The target is an AraC family transcriptional regulator from Flavobacterium.

Target sequence: MFLRTEIFPRTILAGNSIKMSFADNRSFELWSGFMPKRKKLANVRRNDLFSLQTYPKGFDFSDATREFTKWAGAAVNPEAEIPEDFKSIEIPEGKYAVFLHVGSGQTAAITFGHIFNHWLPNSGFELDDRPHFEILGAKYKNNDPDSEEEIFIPIR

Starting nanobody, numbered sequentially rather than by an antibody scheme: QVQLQESGGGLVQAGGSLRLSCAASGRFDDFAVWGWFRQAPGKEREFVATIFNFFSPKYYTDSVKGRFTISRDNAKNTVYLQMNSLKPDDTAVYYCAANDGFNYFVISEKSYEYWGQGTQVTVSS

Modelled complex:
């Protein structure tokens, strides 16, 4: 469900990343490695966790075997020292279309399908070349049909 | 009760084309992933193609890549398989499959909860 457009501020994430594809989803491996270590992060700006994707230039979304980078992380203060177990990535300031997903991670693809195959083509917006991400907030529940998360799609 | 129904099979000469359709009934929501599988006489059922709901990414087994195209009609809860440059080795019963969630091995039969009854494709030399 579309919620709003929003200018999201420049944000530094600290976390882990993994290369994967739509056909070879490695999200469980990524989150299983990150979650036990996350308490080592100091100077976290917010309690929410971020699920983030960076796509190479010219990425072909129609090819399920194309590799991209997925991140699991938390927003940190810009000057925070990043522990050696983690890396950082910048979310540049920019405009996003924000959507609510209600459901488990297993049904998230239905929400994404609606966004990209229906909403975005009819919106008058275009994808921008910035990270895509989801914010896993207070209402997020792992593997739960009542879970809520916000999906941020970079638009211009 | 969700049911998948294939159509569009038949007899075709080698080098010809067919378009298979698979429509879902008994639900209004789209699936997270659709797949096509085929089973030749005396062989195990094998993966052919898959399409995901979001971005509509596609994956094909090597033997059909460049000849077959999977596609979706978002409005009709329907998936298609356009089969061009058909070969006698493509002769099989073709099954449509679907699942509500992702599985990390979408080429595996075990990743799909819903299955059609199959449609026969016969390619003559």
């Amino acid at each position: 469900m579309f919620l709003r457009t929003e200018i999201f501020p420049r944000t530094i994430l600290a976390g882990n990343s993994i290369k994967m594809s739509f056909a070879d989803n490695r999200s469980f491996e990524l989150w299983s490695g990150f979650m036990p270590k996350r308490k080592k992060l100091a100077n976290v700006r917010r309690n929410d966790l971020f699920s983030l994707q960076t796509y190479p230039k010219g990425f072909d979304f129609s090819d399920a075997t194309r590799e991209f980078t997925k991140w699991a992380g938390a927003a940190v203060n810009p000057e925070a020292e990043i522990p050696e177990d983690f890396k950082s990535i910048e979310i540049p300031e920019g405009k996003y279309a924000v959507f609510l997903h209600v459901g488990s991670g297993q049904t998230a693809a239905i929400t994404f399908g609606h966004i990209f195959n229906h909403w975005l083509p009819n919106s008058g917006f275009e994808l921008d070349d910035r990270p895509h991400f989801e914010i896993l907030g207070a209402k997020y529940k792992n593997n739960d049909p009542d879970s809520e998360e916000e999906i941020f799609i970079p638009i211009r | 009760q969700v049911q998948l129904q294939e159509s569009g099979g038949g007899l075709v000469q080698a080098g010809g084309s067919l378009r298979l359709s698979c429509a879902a009934s008994g639900r209004f929501d789209d699936f997270a992933v659709w797949g096509w599988f085929r089973q030749a006489p005396g062989k195990e059922r094998e993966f052919v193609a898959t399409i995901f709901n979001f971005f509509s990414p596609k994956y094909y087994t090597d033997s059909v890549k460049g000849r077959f195209t999977i596609s979706r009609d978002n409005a009709k809860n329907t998936v298609y398989l356009q089969m061009n440059s058909l070969k006698p080795d493509d002769t099989a019963v073709y099954y449509c499959a679907a699942n509500d969630g992702f599985n990390y091995f979408v080429i595996s039969e075990k990743s799909y909860e819903y299955w059609g009854q199959g449609t026969q494709v016969t390619v003559s030399s």

All structures and binding outcomes here are predictions, with no experimental measurements behind them.

## Design 1: F55W

Q: Is F55W, in the binder's CDR2 loop, likely to strengthen binding?

A: No, it is predicted to weaken it. Binder F55 rests against the target's aromatic F61 and F116, whereas the tryptophan variant cannot be placed reliably. The larger ring may not fit there. The starting nanobody remains the parent sequence, on which the next change is made.

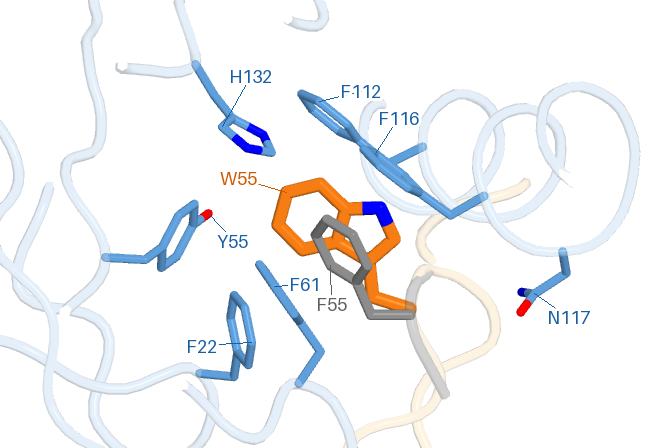
F55W is overlaid on the earlier pose near target F22, F61 and F116, with the old side chain gray, the new one orange and target residues blue. Dashes in these pictures mark polar contacts in a single prediction; the text follows the consensus of the predictions, so the two can differ.

## Design 2: F31N

Q: How does the F31N variant bind compared with the parent sequence?

A: It is predicted to bind more weakly, so the change is dropped. Binder F31, in CDR1, only grazes target I110, yet with asparagine the binding pose becomes uncertain. So light a contact does not explain the loss; the ring might help shape the binder's own loops.

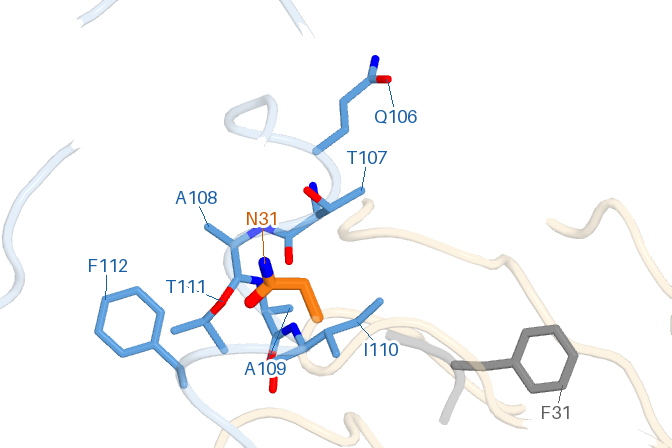
F31N is laid onto the earlier pose beside target residues Q106 to F112.

## Design 3: F54V+P57A

Q: Does F54V+P57A weaken or strengthen binding to the target?

A: It greatly strengthens predicted binding, and this design becomes the parent sequence. In CDR2, binder F54 lies against target F22 and F112, while the smaller valine meets A109 and F112. Binder A57 keeps proline's contacts with target S62 and A64, though not with F22 in this model. Less bulk and a freer backbone may let the loop settle better, but neither change can be credited alone.

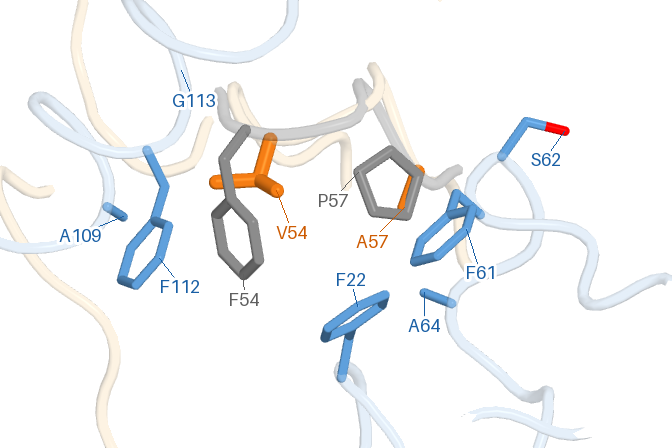
F54V+P57A is shown with target F22, S62, A64, A109 and F112.

## Design 4: F55W

Q: With V54 and A57 now in place, could F55W give the binder a tighter hold?

A: No, the computed hold is much looser, and F55 stays. Its packing against target F61 and F116 again gives way to an unresolved pose. Trimming the neighboring binder residues apparently does not make room for tryptophan.

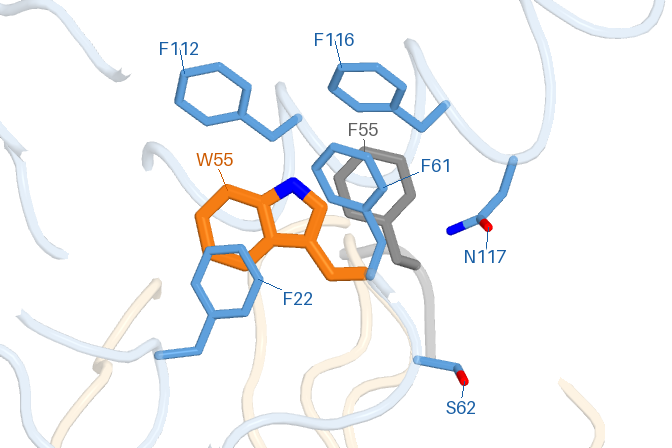
F55W is superimposed on the earlier pose among target F22, F61, F112 and F116.

## Design 5: Y104Q

Q: Suppose Y104Q is swapped into the binder's CDR3. Is that an upgrade for binding?

A: Yes, a predicted upgrade, and it is carried forward. Tyrosine's packing against target F28 is replaced by a backbone-to-backbone hydrogen bond with target N25. Binder V106 gains a similar bond with target A23, and binder F102 now reaches target F112. Because the new bonds use main-chain atoms, the benefit may come from how the loop lies more than from glutamine's amide.

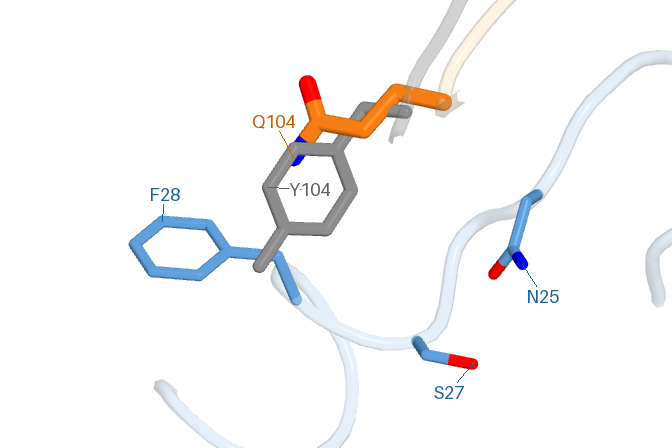
Y104Q is shown beside target N25, S27 and F28.

## Design 6: A57L+V106L

Q: Would A57L+V106L be a step backward for this binder?

A: Yes, modelled binding worsens sharply, and neither change is kept. In the parent sequence, A57 nestles against target F22, S62 and A64, while binder V106 both touches and hydrogen-bonds to target A23. With two leucines, no dependable pose emerges. Crowding is plausible, although either site could be responsible.

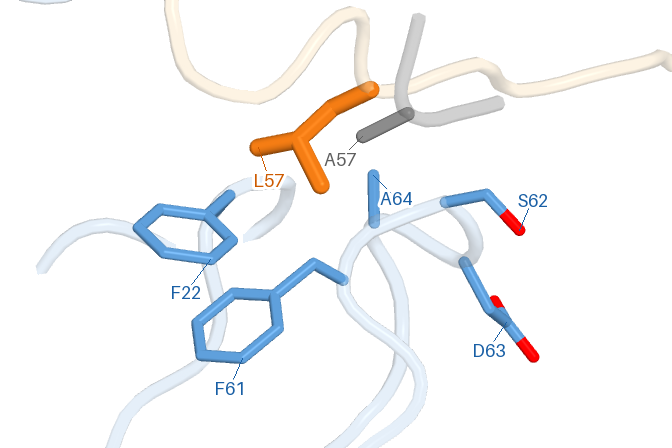
A57L is shown with target F22 and residues F61 to A64.

## Design 7: F102G+N103D

Q: Is F102G+N103D, in CDR3, likely to strengthen binding?

A: No, it is expected to weaken it greatly, so the parent sequence stands. Binder F102 covers target A108, A109 and F112; glycine gives that up and makes a backbone hydrogen bond with target Q106. Binder N103 only brushes target F22 and N25, and aspartate brushes just N25. Lost hydrophobic packing is the likelier cause, though the added charge may contribute.

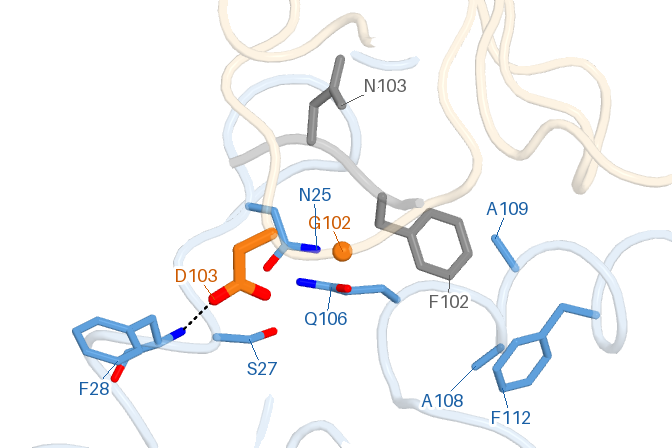
F102G+N103D is shown with target N25, Q106, A108, A109 and F112.

## Design 8: F52W+F102Y

Q: How does the F52W+F102Y variant bind relative to the parent sequence?

A: It binds far more weakly in the prediction and is set aside. Binder F52, in CDR2, sits against target F22, A23 and A64, and binder F102 against target A108, A109 and F112. The variant has no trustworthy placement. These nonpolar patches may poorly accommodate a larger ring at 52, a hydroxyl at 102, or both.

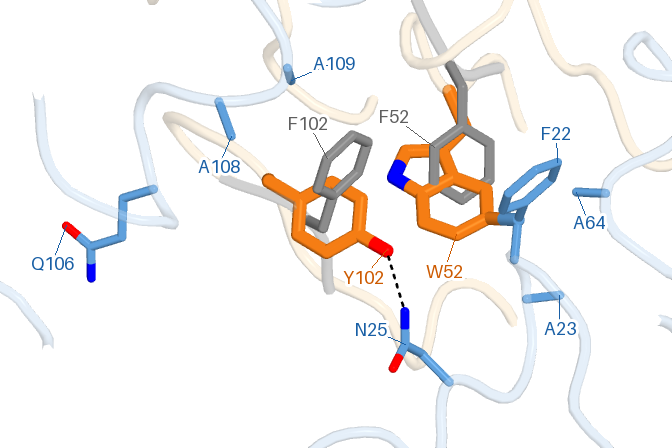
F52W+F102Y is shown with target F22, A23, A64, A108 and A109.

## Design 9: V54L

Q: Does V54L weaken or strengthen binding?

A: It greatly weakens predicted binding, and valine is retained. Binder V54 contacts target F112, while leucine also reaches F22 and F116. The broader contact does not explain the loss. Together with the earlier replacement of F54, it suggests that a larger side chain here keeps CDR2 from seating well.

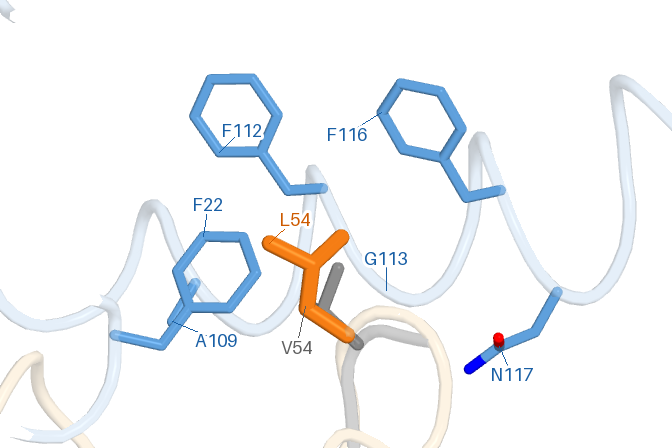
V54L is shown among target F22, F112 and F116.

## Design 10: G101R

Q: Could G101R give the binder a tighter hold on the target?

A: No, a looser hold is predicted, and glycine stays. Binder G101, in CDR3, skims target Q106. Arginine packs against that residue, and binder F102 gains a backbone bond to it. However, binder A57 loses target S62, binder F102 loses target F112, and binder Q104 loses its bond to target N25. The binder seems to shift toward Q106 at the expense of more useful contacts.

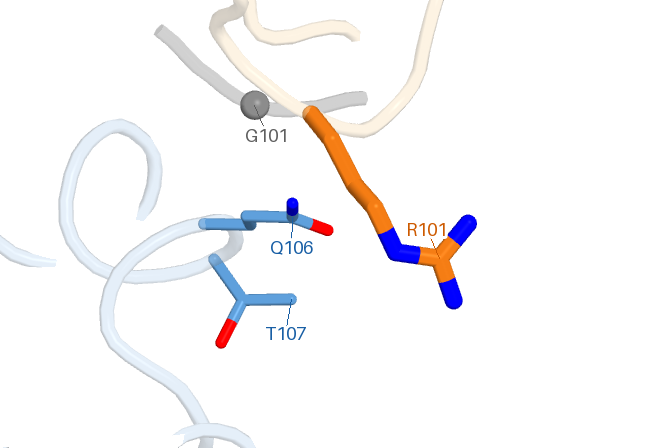
G101R is shown next to target Q106 and T107.

## Design 11: F52H+N103V

Q: Suppose the binder carries F52H+N103V. Is that an upgrade?

A: No, it is a large downgrade in computed binding and is discarded. Binder F52 engages target F22, A23 and A64, whereas binder N103 hardly meets target F22 and N25. The variant's position on the target is uncertain. Putting polar histidine on a hydrophobic patch is the more obvious suspect, but it is not tested alone.

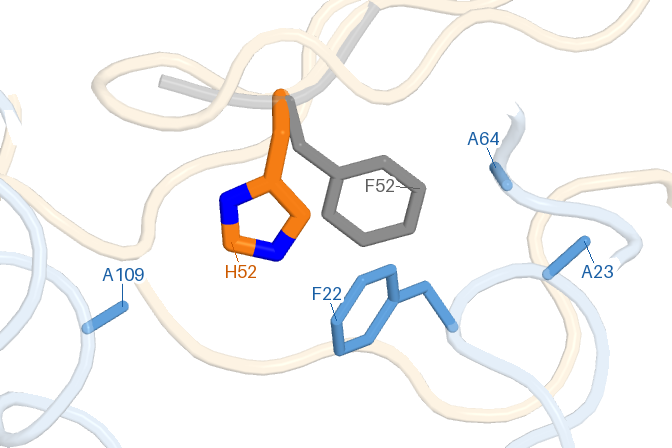
F52H is overlaid on the earlier pose with target F22, A23, A64 and A109.

## Design 12: F55M

Q: Would F55M be a step backward?

A: Yes, predicted binding worsens greatly, so the parent sequence is unchanged. Binder F55 sits among target F22, F61 and F116, and methionine leaves no convincing bound arrangement. Methionine is hydrophobic but flexible and ringless. Given the tryptophan results, this site seems to need phenylalanine's particular size and flat shape.

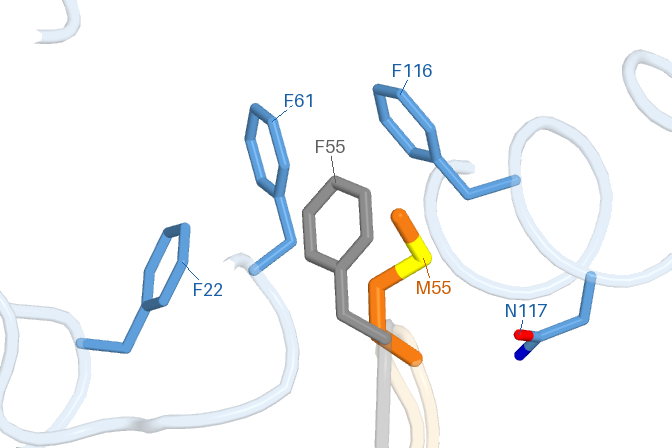
F55M is shown with target F22, F61, F116 and N117.

## Design 13: V54F+A57G

Q: Is V54F+A57G likely to strengthen binding?

A: No, it is predicted to weaken it severely, and the pair is dropped. Binder V54 touches target F112, and binder A57 touches target F22, S62 and A64; the variant's contacts cannot be assigned reliably. Phenylalanine restores bulk at 54, while glycine removes a methyl group and loosens the backbone. Either could unsettle CDR2.

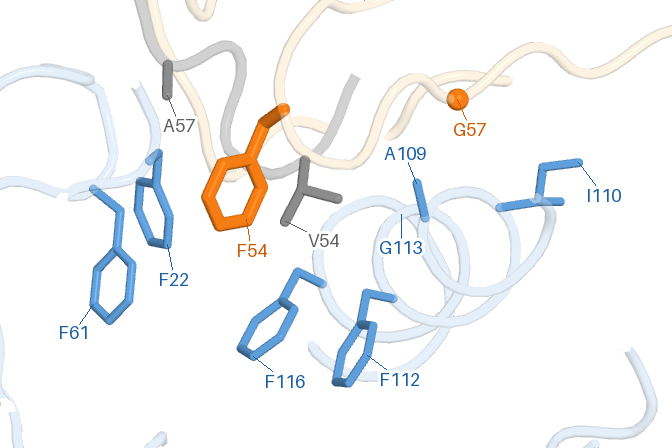
V54F+A57G is shown with target F22, F61, A109, F112 and F116.

## Design 14: N53M+Y59L

Q: How does N53M+Y59L, in CDR2, compare with the parent sequence?

A: It is expected to bind more weakly and is not kept. Binder M53 retains the backbone hydrogen bond to target N117 and adds packing against I110 and G113. Binder L59 keeps tyrosine's contact with target A23 but loses T65.

Elsewhere, binder V54 gains target A109, and binder F102 trades target F112 for a backbone bond with Q106. Binder F52 loses target A23, and binder Q104 loses its bond to target N25. The CDR3 losses echo G101R and may outweigh the gains.

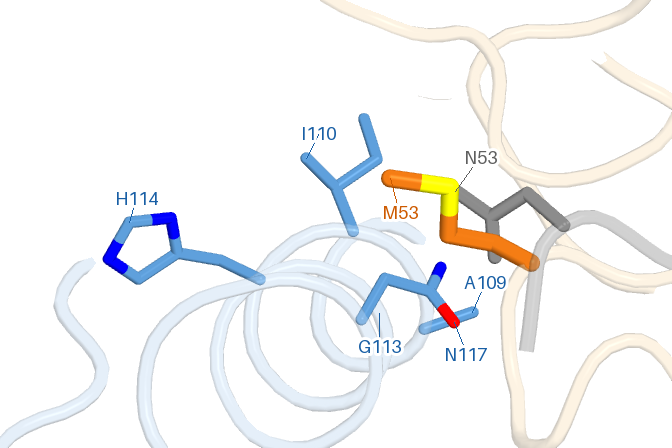
N53M is shown beside target I110, G113 and N117.

## Design 15: F55Y+S56R

Q: Does F55Y+S56R weaken or strengthen binding?

A: It weakens modelled binding, and the parent sequence stays. Binder Y55 meets target F22, F61 and F116, just as phenylalanine does. Binder S56 lightly touches target S62, and arginine adds only a glancing contact with target N117. These similar contacts leave the result unexplained, although burying a hydroxyl or adding a charge could carry a cost.

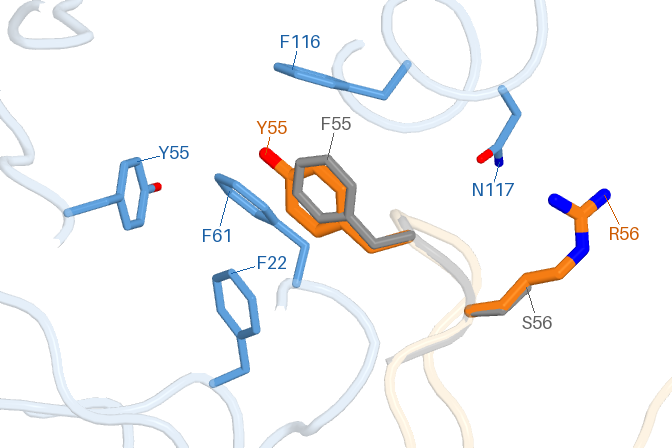
Binder F55Y+S56R is shown with the target's F22, Y55, F61, F116 and N117.

## Design 16: F105R

Q: Could F105R, in CDR3, tighten the binder's hold?

A: Yes, a tighter hold is predicted, and the change joins the parent sequence. Binder F105 leans on target D24, while arginine only skirts A23 and D24. Binder V54 also gains packing against target F116. A positive side chain may suit acidic D24 better than a hydrophobic ring does, though no salt bridge is seen.

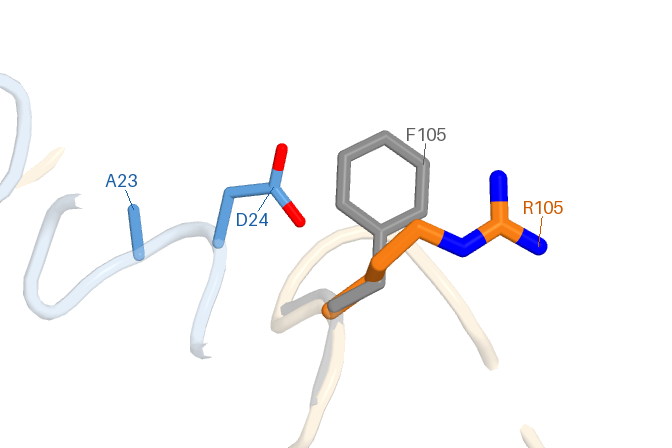
F105R is shown near target A23 and D24.

## Design 17: F52Y+F102V

Q: Suppose F52Y+F102V is introduced. Would that upgrade binding?

A: No, it is a large predicted downgrade, and both phenylalanines stay. Binder Y52 still packs against target F22 and A64 and hydrogen-bonds to the F22 backbone, but loses A23. Binder V102 keeps target A109 and gains a backbone bond with Q106, but loses A108 and F112.

Binder Q104 and V106 also lose their backbone bonds to target N25 and A23, and binder V54 parts from target F116. The new hydrogen bonds apparently cannot repay this wider disruption.

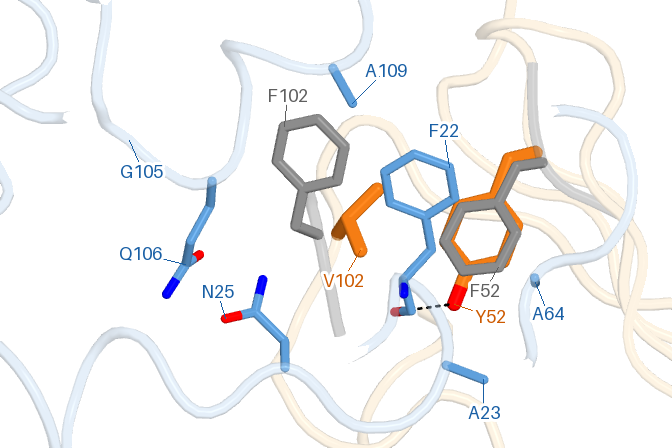
F52Y+F102V is shown with target F22, A23, A64, Q106 and A109.

## Design 18: Y59H+N103P

Q: Would Y59H+N103P be a step backward for this binder?

A: No, it is a step forward in predicted binding, and both changes are kept. Binder H59 holds on to target T65 but gives up A23, which binder F52 also loses. Binder N103 grazes target N25, and proline grazes F22 and N25. The contacts do not account for the gain. Proline may steady CDR3 in a useful shape, but its effect cannot be separated from histidine's.

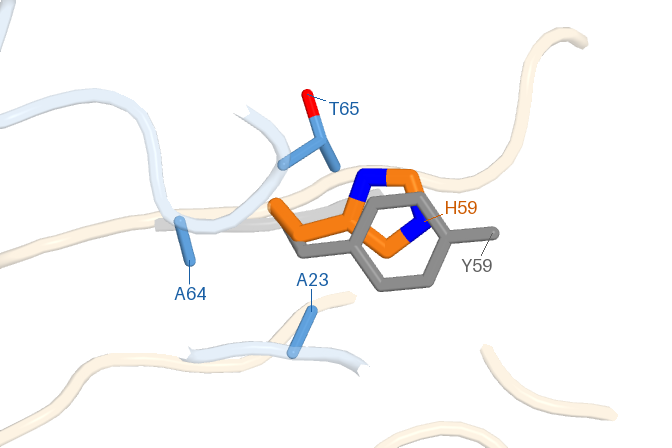
Y59H is shown with target A23, A64 and T65.

## What the predictions favor

The best design overall is design 18, which carries F54V+P57A+Y59H+N103P+Y104Q+F105R and is predicted to bind far better than the starting nanobody, with a confidently modelled interface.

Final sequence: QVQLQESGGGLVQAGGSLRLSCAASGRFDDFAVWGWFRQAPGKEREFVATIFNVFSAKHYTDSVKGRFTISRDNAKNTVYLQMNSLKPDDTAVYYCAANDGFPQRVISEKSYEYWGQGTQVTVSS

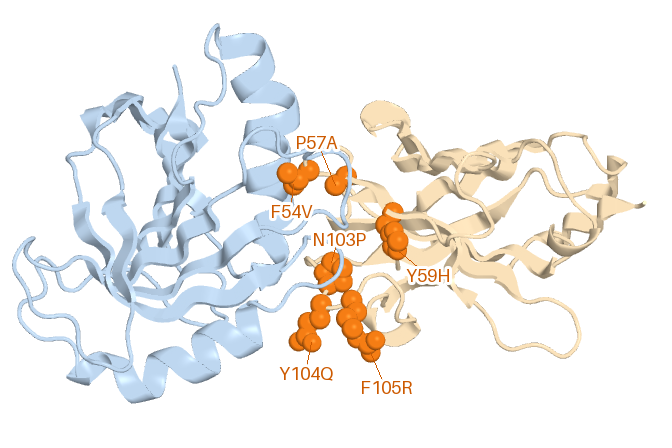
The whole final complex is shown with the target pale blue, the binder pale orange and side chains that differ from the start as orange spheres.

The predictions favor a closely fitted hydrophobic CDR2 against target F22, F61, F112 and F116. The clearest preferences are phenylalanine at binder position 55 and compact valine at 54. Paired changes also support alanine at 57 and phenylalanine at 52 and at CDR3 position 102, which covers target A109 and F112. Binder F31 is worth keeping despite its slight contact.

Hydrogen bonds involving the backbone frame this core: binder N53 to target A109 and N117, binder K58 to target S62 and A64, binder Q104 to target N25, and binder V106 to target A23. At the binder's rim, the predictions favor glutamine at 104 and arginine at 105 over the original aromatics, along with H59 and P103 as a pair.

They disfavor enlarging the snug CDR2 residues, adding polarity to the core rings, and gaining contact with target Q106 at the expense of F112 and N25. On this target, extra contacts alone are a poor guide to better predicted binding.